The target is an AraC family transcriptional regulator from Bacillota.

Target sequence: MERVVSFYVDCRAPEEVAWNLMRSWVTQNITDYKARRYIGCAPKGHHPDGDEHHSNEDIGSHEYMAQMFIFEDEGKNDTFFNADICEAPVGLFLVGDVVMNEFNDDGTIDIGTSMQKAYGVMAECLKDMGDYEFELKERPYFEEHIFSNEWFNGKGDLAGFKLWLPIRKI

Starting antibody Fv, with heavy (HC) and light (LC) chains each numbered sequentially: VH: EVKLLESGPGLVQPSQTLSLTCTVSGFSSKRYLDSWVRQPPGKGLEWIAAIKYNGKEFYNSALKSRLSINRDTSKSQVFLKMNSLQTEDTAIYFCTRLDLSDGEAYWGPGTMVTVSS VL: DIQMTQSPPSLSASLGDKVTITCQASQDIIVMLAWYQQKPGKAPRQLIRYADRLELGTPSRFSGSGSGRDFSFSISNVASEDIASYYCLQALQLFTFGAGTKLEIK

All structures and changes in binding described here come from computation, and none has been measured.

## Candidate 1

Together, HC Y53F, HC K56R and LC I30M reduce predicted binding. Removing the hydroxyl of HC Y53 removes its hydrogen bond to target D84. HC R56 hydrogen-bonds to the backbone of target K76 and D78 but lacks the lysine's salt bridge to D78, while LC M30 lies against target N20 and L21 as isoleucine does. The polar losses in CDR-H2 are a plausible cause, although no substitution is isolated. The starting design remains the parent.

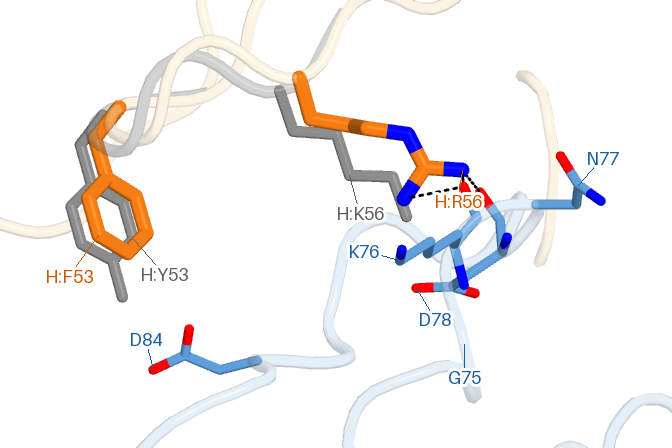
HC K56R and HC Y53F, with old side chains in gray, new ones in orange, and target residues including K76, D78 and D84 in blue. These views use one predicted model apiece and draw its polar contacts as dashes; the discussion ignores those that don't recur across predictions.

## Candidate 2

With HC K56Y, HC S101D and LC R53Y, predicted binding is essentially unchanged. HC Y56 trades the bonds to target D78 for packing against N77 and I85, HC D101 loses serine's contacts with target Y8 and the D10 backbone, and LC Y53 gives up a hydrogen bond to target S61. A new salt bridge from framework residue HC K64 to target D78 may partly compensate. The parent is retained.

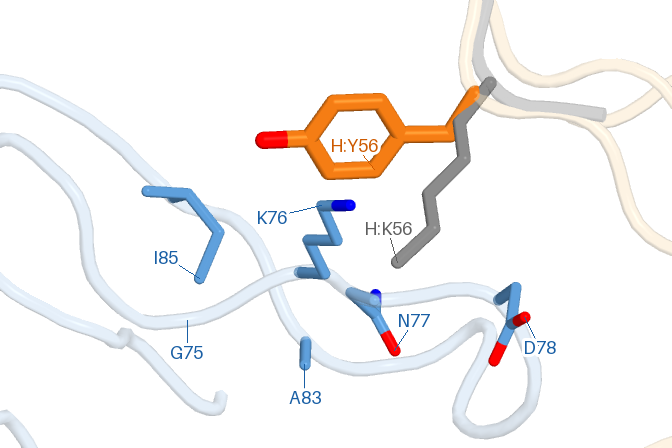
HC K56Y near target N77, D78 and I85.

## Candidate 3

HC S101N, HC D102Y and LC A91P leave predicted binding about the same. HC N101 still rests on target Y8 but loses the backbone hydrogen bond to D10, whereas HC Y102 packs against that target residue, which aspartate only grazes. LC 91 remains marginal. Gains and losses appear to balance, and nothing is carried forward.

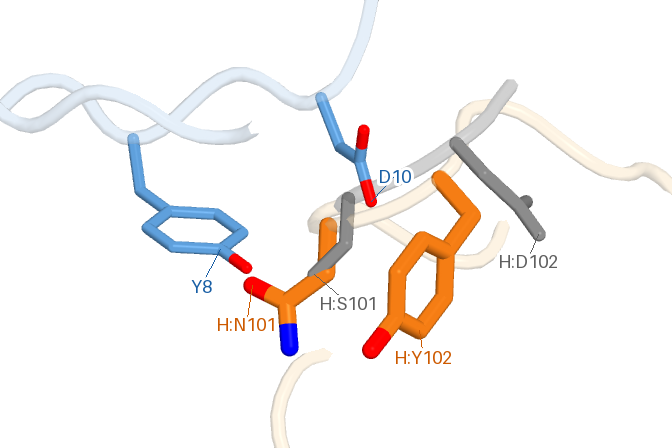
HC S101N and HC D102Y beside target Y8 and D10.

## Candidate 4

The candidate carrying LC R53E alone is predicted to bind more tightly. In CDR-L2, the arginine hydrogen-bonds to target S61; the glutamate instead settles against target C11 and R12 and hydrogen-bonds to the R12 backbone. A carboxylate can accept a bond from a backbone amide, and it probably suits the neighborhood of a target arginine better than another positive charge does. This candidate becomes the parent.

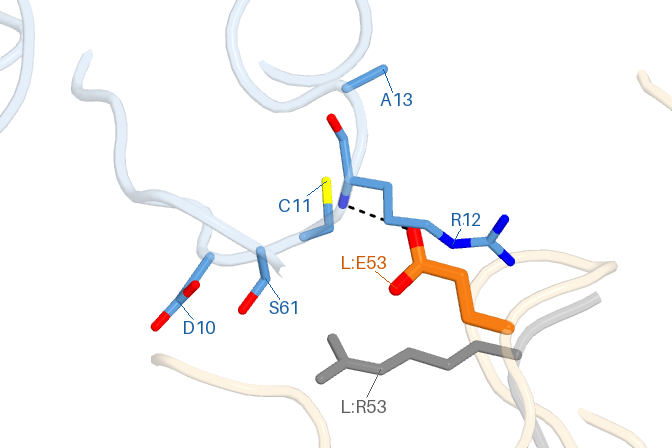
LC R53E with target C11, R12 and S61.

## Candidate 5

LC D52S has no appreciable effect on predicted binding. The aspartate forms a salt bridge with target R12, whereas serine makes no lasting contact. That bridge seems dispensable, perhaps because LC E53 now engages the same residue. The parent keeps its aspartate.

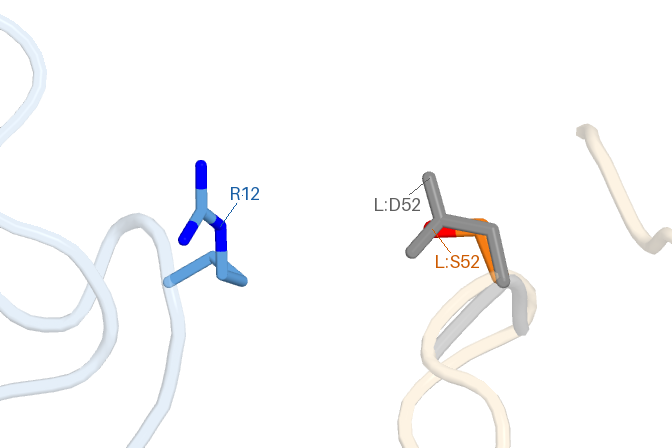
LC D52S beside target R12.

## Candidate 6

Predicted binding is unchanged by HC D102T. Aspartate and threonine both merely brush target D10 from CDR-H3, so removing a negative charge near this acidic residue appears to offer little by itself. The parent stands.

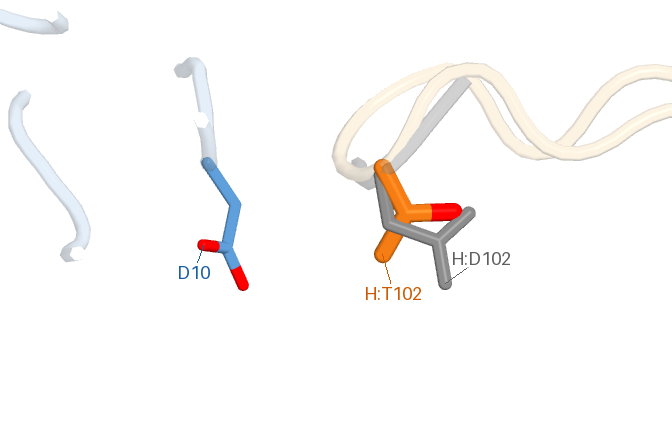
HC D102T near target D10.

## Candidate 7

A candidate combining HC L100S, LC Y50L and LC A91M is predicted to bind much as the parent does. Leucine takes over the packing of LC Y50 against target C11, suggesting that this contact needs no aromatic ring. The other two positions touch the target only lightly before and after. Elsewhere, HC S101 loses its hold on target Y8 and D10, while LC R49 and LC L94 gain hydrogen bonds to the target backbone. The substitutions are not kept.

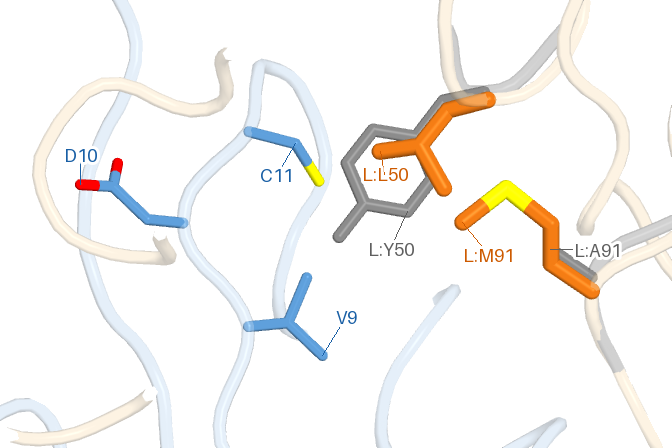
LC Y50L and LC A91M with target V9, D10 and C11.

## Candidate 8

LC I30L is neutral for predicted binding. Both isomers pack from CDR-L1 against N20 and L21 on a target helix, which suggests that the branching of this hydrophobic side chain matters little. The parent is retained.

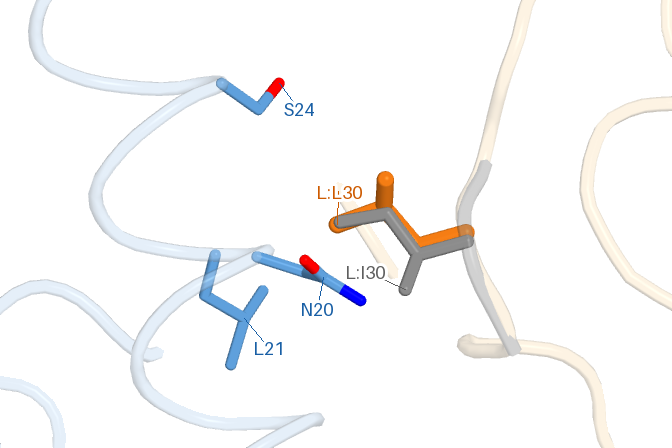
LC I30L beside target N20, L21 and S24.

## Candidate 9

After LC L92I, predicted binding stays level. Isoleucine preserves the CDR-L3 contact with target F80, and adds packing against L21 and a main-chain hydrogen bond with F81. These extra contacts do not explain the flat outcome. Leucine stays in the parent.

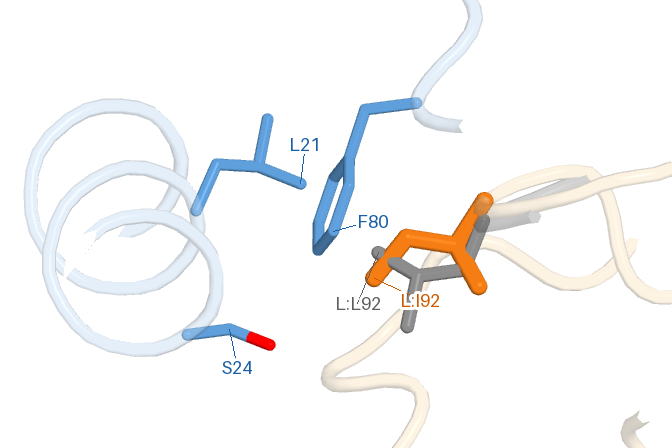
LC L92I with target L21, S24 and F80.

## Candidate 10

HC K30T, HC E104S and LC Q93K produce no clear change in predicted binding. Neither HC position holds a stable contact with the target in either form. LC K93 keeps glutamine's packing against target T79 and F80 and its hydrogen bond to Q28, losing only the bond to T79. Lysine thus seems an adequate stand-in, but the parent is not replaced.

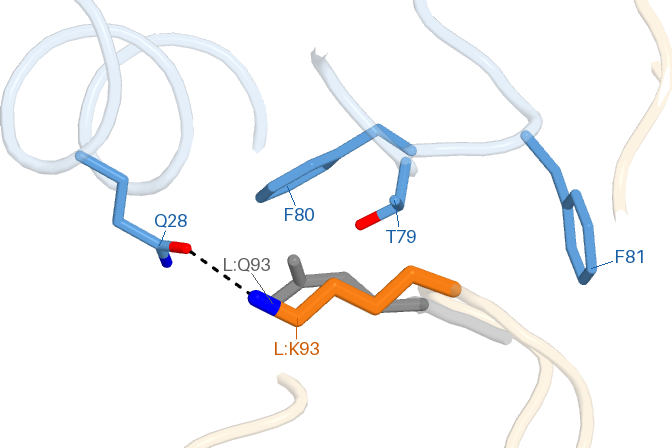
LC Q93K among target Q28, T79, F80 and F81.

## Candidate 11

Predicted binding remains comparable with HC F58M, LC V31N and LC A91W. Each new side chain repeats the old contacts: HC M58 lies against target T79 and F81, LC N31 meets target V17, and LC W91, despite its bulk, only skims target F81 and N82. This continuity may account for the tolerance. None of the three is adopted.

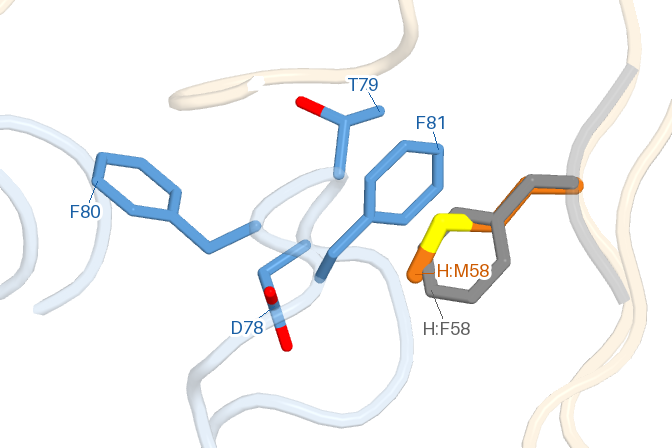
HC F58M beside target D78, T79, F80 and F81.

## Candidate 12

LC F95L leaves predicted binding where it is. Like phenylalanine, leucine packs against target F81, so an aliphatic side chain appears sufficient at this CDR-L3 position. The parent keeps phenylalanine.

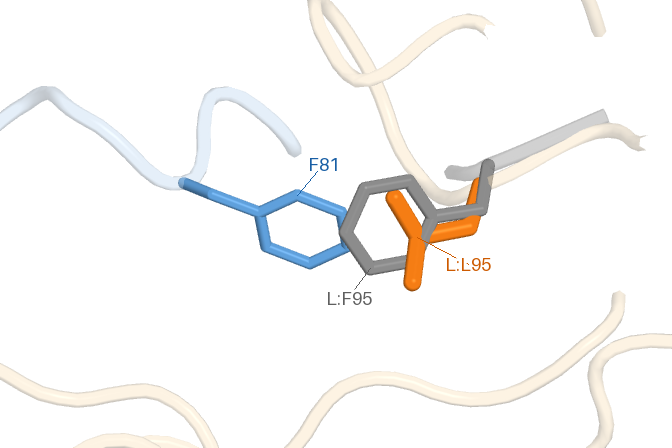
LC F95L next to target F81.

## Candidate 13

When HC D102T, HC G103Q and LC Q93K are combined, predicted binding is improved. HC T102 packs against target D10, which aspartate only brushes, and HC Q103 just reaches target N82, where glycine has no stable contact. LC K93 again keeps all of glutamine's contacts except the hydrogen bond to target T79. Elsewhere, HC R31 gains a hydrogen bond to the backbone of target Y8 as HC S101 stops packing on that residue.

HC D102T is neutral alone in candidate 6, and LC Q93K belongs to a neutral set in candidate 10. The gain could therefore come from HC G103Q, perhaps through the shape of CDR-H3, or from the combination; no candidate separates these possibilities. All three join LC R53E in the new parent.

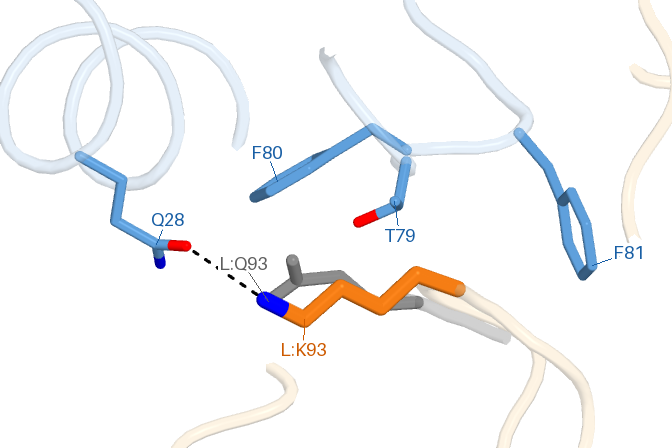
LC Q93K with target Q28, T79, F80 and F81.

## Candidate 14

The candidate with HC R31S, LC E53V and LC K93L is predicted to bind more weakly. The short HC S31 loses both the salt bridge to target D84 and the hydrogen bond to the Y8 backbone. LC V53 disengages from target C11 and R12, and LC L93 still packs against target T79 and F80 but cannot hydrogen-bond to Q28. Each substitution removes a polar interaction, so any of them may contribute. The parent is retained.

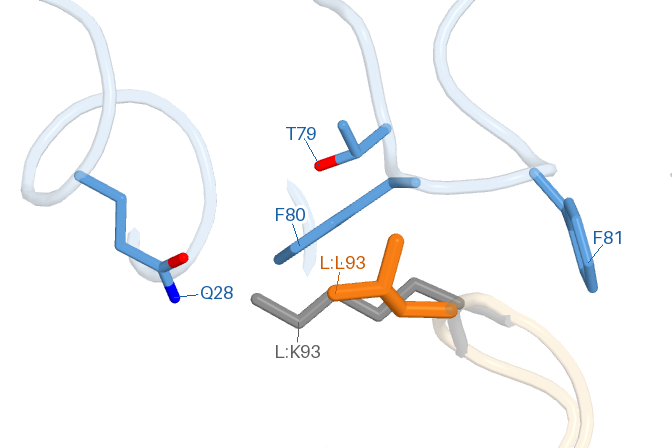
LC K93L near target Q28, T79, F80 and F81.

## Candidate 15

LC L94Y makes little difference to predicted binding. Tyrosine rests against target T79 as leucine does, and its ring and hydroxyl find no further partner. The substitution is set aside.

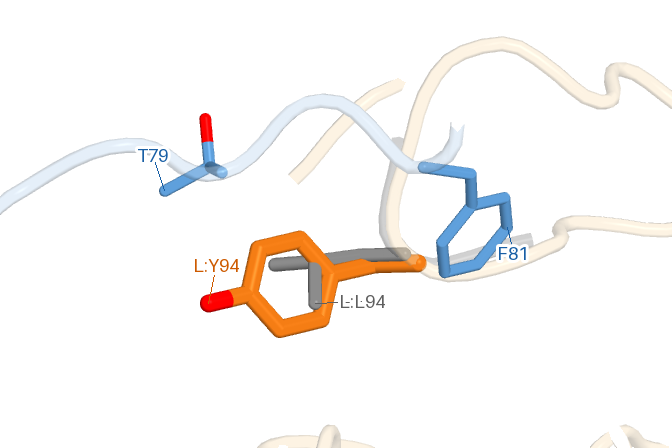
LC L94Y beside target T79 and F81.

## Candidate 16

With HC S101A, HC T102S and LC L94I, predicted binding is about equal to the parent's. HC A101 keeps the main-chain hydrogen bond with target D10 and adds packing against Y8 and V9. In exchange, HC S102 loosens from target D10 and LC I94 from target T79. These shifts may cancel, and the parent stands.

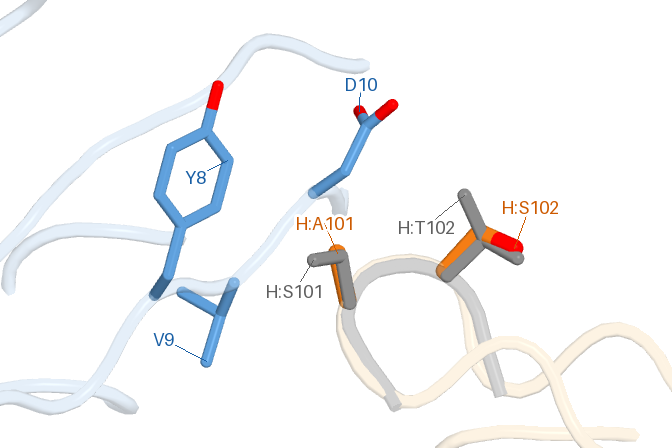
HC S101A and HC T102S with target Y8, V9 and D10.

## The resulting design

The best design is candidate 13, which carries HC D102T, HC G103Q, LC R53E and LC Q93K and is predicted to bind far more tightly than the starting antibody. Its interface is modelled with confidence.

Final sequence: VH: EVKLLESGPGLVQPSQTLSLTCTVSGFSSKRYLDSWVRQPPGKGLEWIAAIKYNGKEFYNSALKSRLSINRDTSKSQVFLKMNSLQTEDTAIYFCTRLDLSTQEAYWGPGTMVTVSS VL: DIQMTQSPPSLSASLGDKVTITCQASQDIIVMLAWYQQKPGKAPRQLIRYADELELGTPSRFSGSGSGRDFSFSISNVASEDIASYYCLQALKLFTFGAGTKLEIK

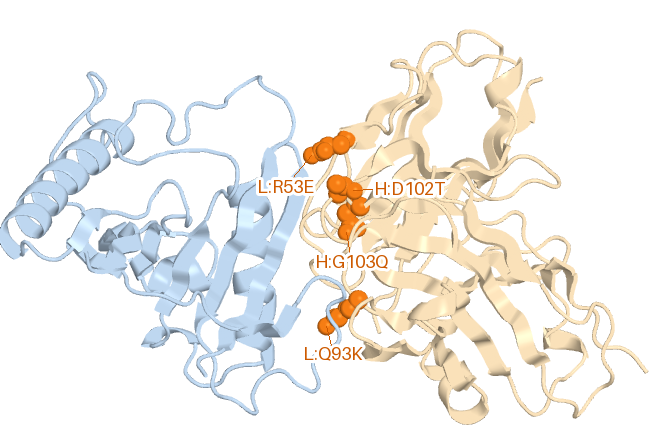
The final complex, with the target in pale blue, the binder in pale orange and the side chains that differ from the start as orange spheres.

The predictions favor a binder that surrounds target T79, F80 and F81 with hydrophobic side chains, supplied here by HC L33, HC F58, HC L100, LC L92, LC L94 and LC F95. LC I30, LC V31 and LC M32 extend this packing to target V17, N20 and L21. The hydrophobic exchanges tested singly in these regions are tolerated but bring no predicted gain.

Around this patch, the predictions favor matched polar groups. Basic side chains at HC 31, HC 52 and HC 56 pair with target D84 and D78, supported by the hydroxyl of HC Y53. Glutamate at LC 53, facing target C11 and R12, is the only substitution that improves predicted binding alone. Threonine at HC 102, glutamine at HC 103 and lysine at LC 93 are favored as a set, with the long lysine both packing against the target loop and reaching Q28.

The change to avoid is removing several of these polar contacts at once. One can be expendable, as the LC D52 salt bridge is, but both candidates with reduced predicted binding lose a bond to target D84 together with other polar interactions.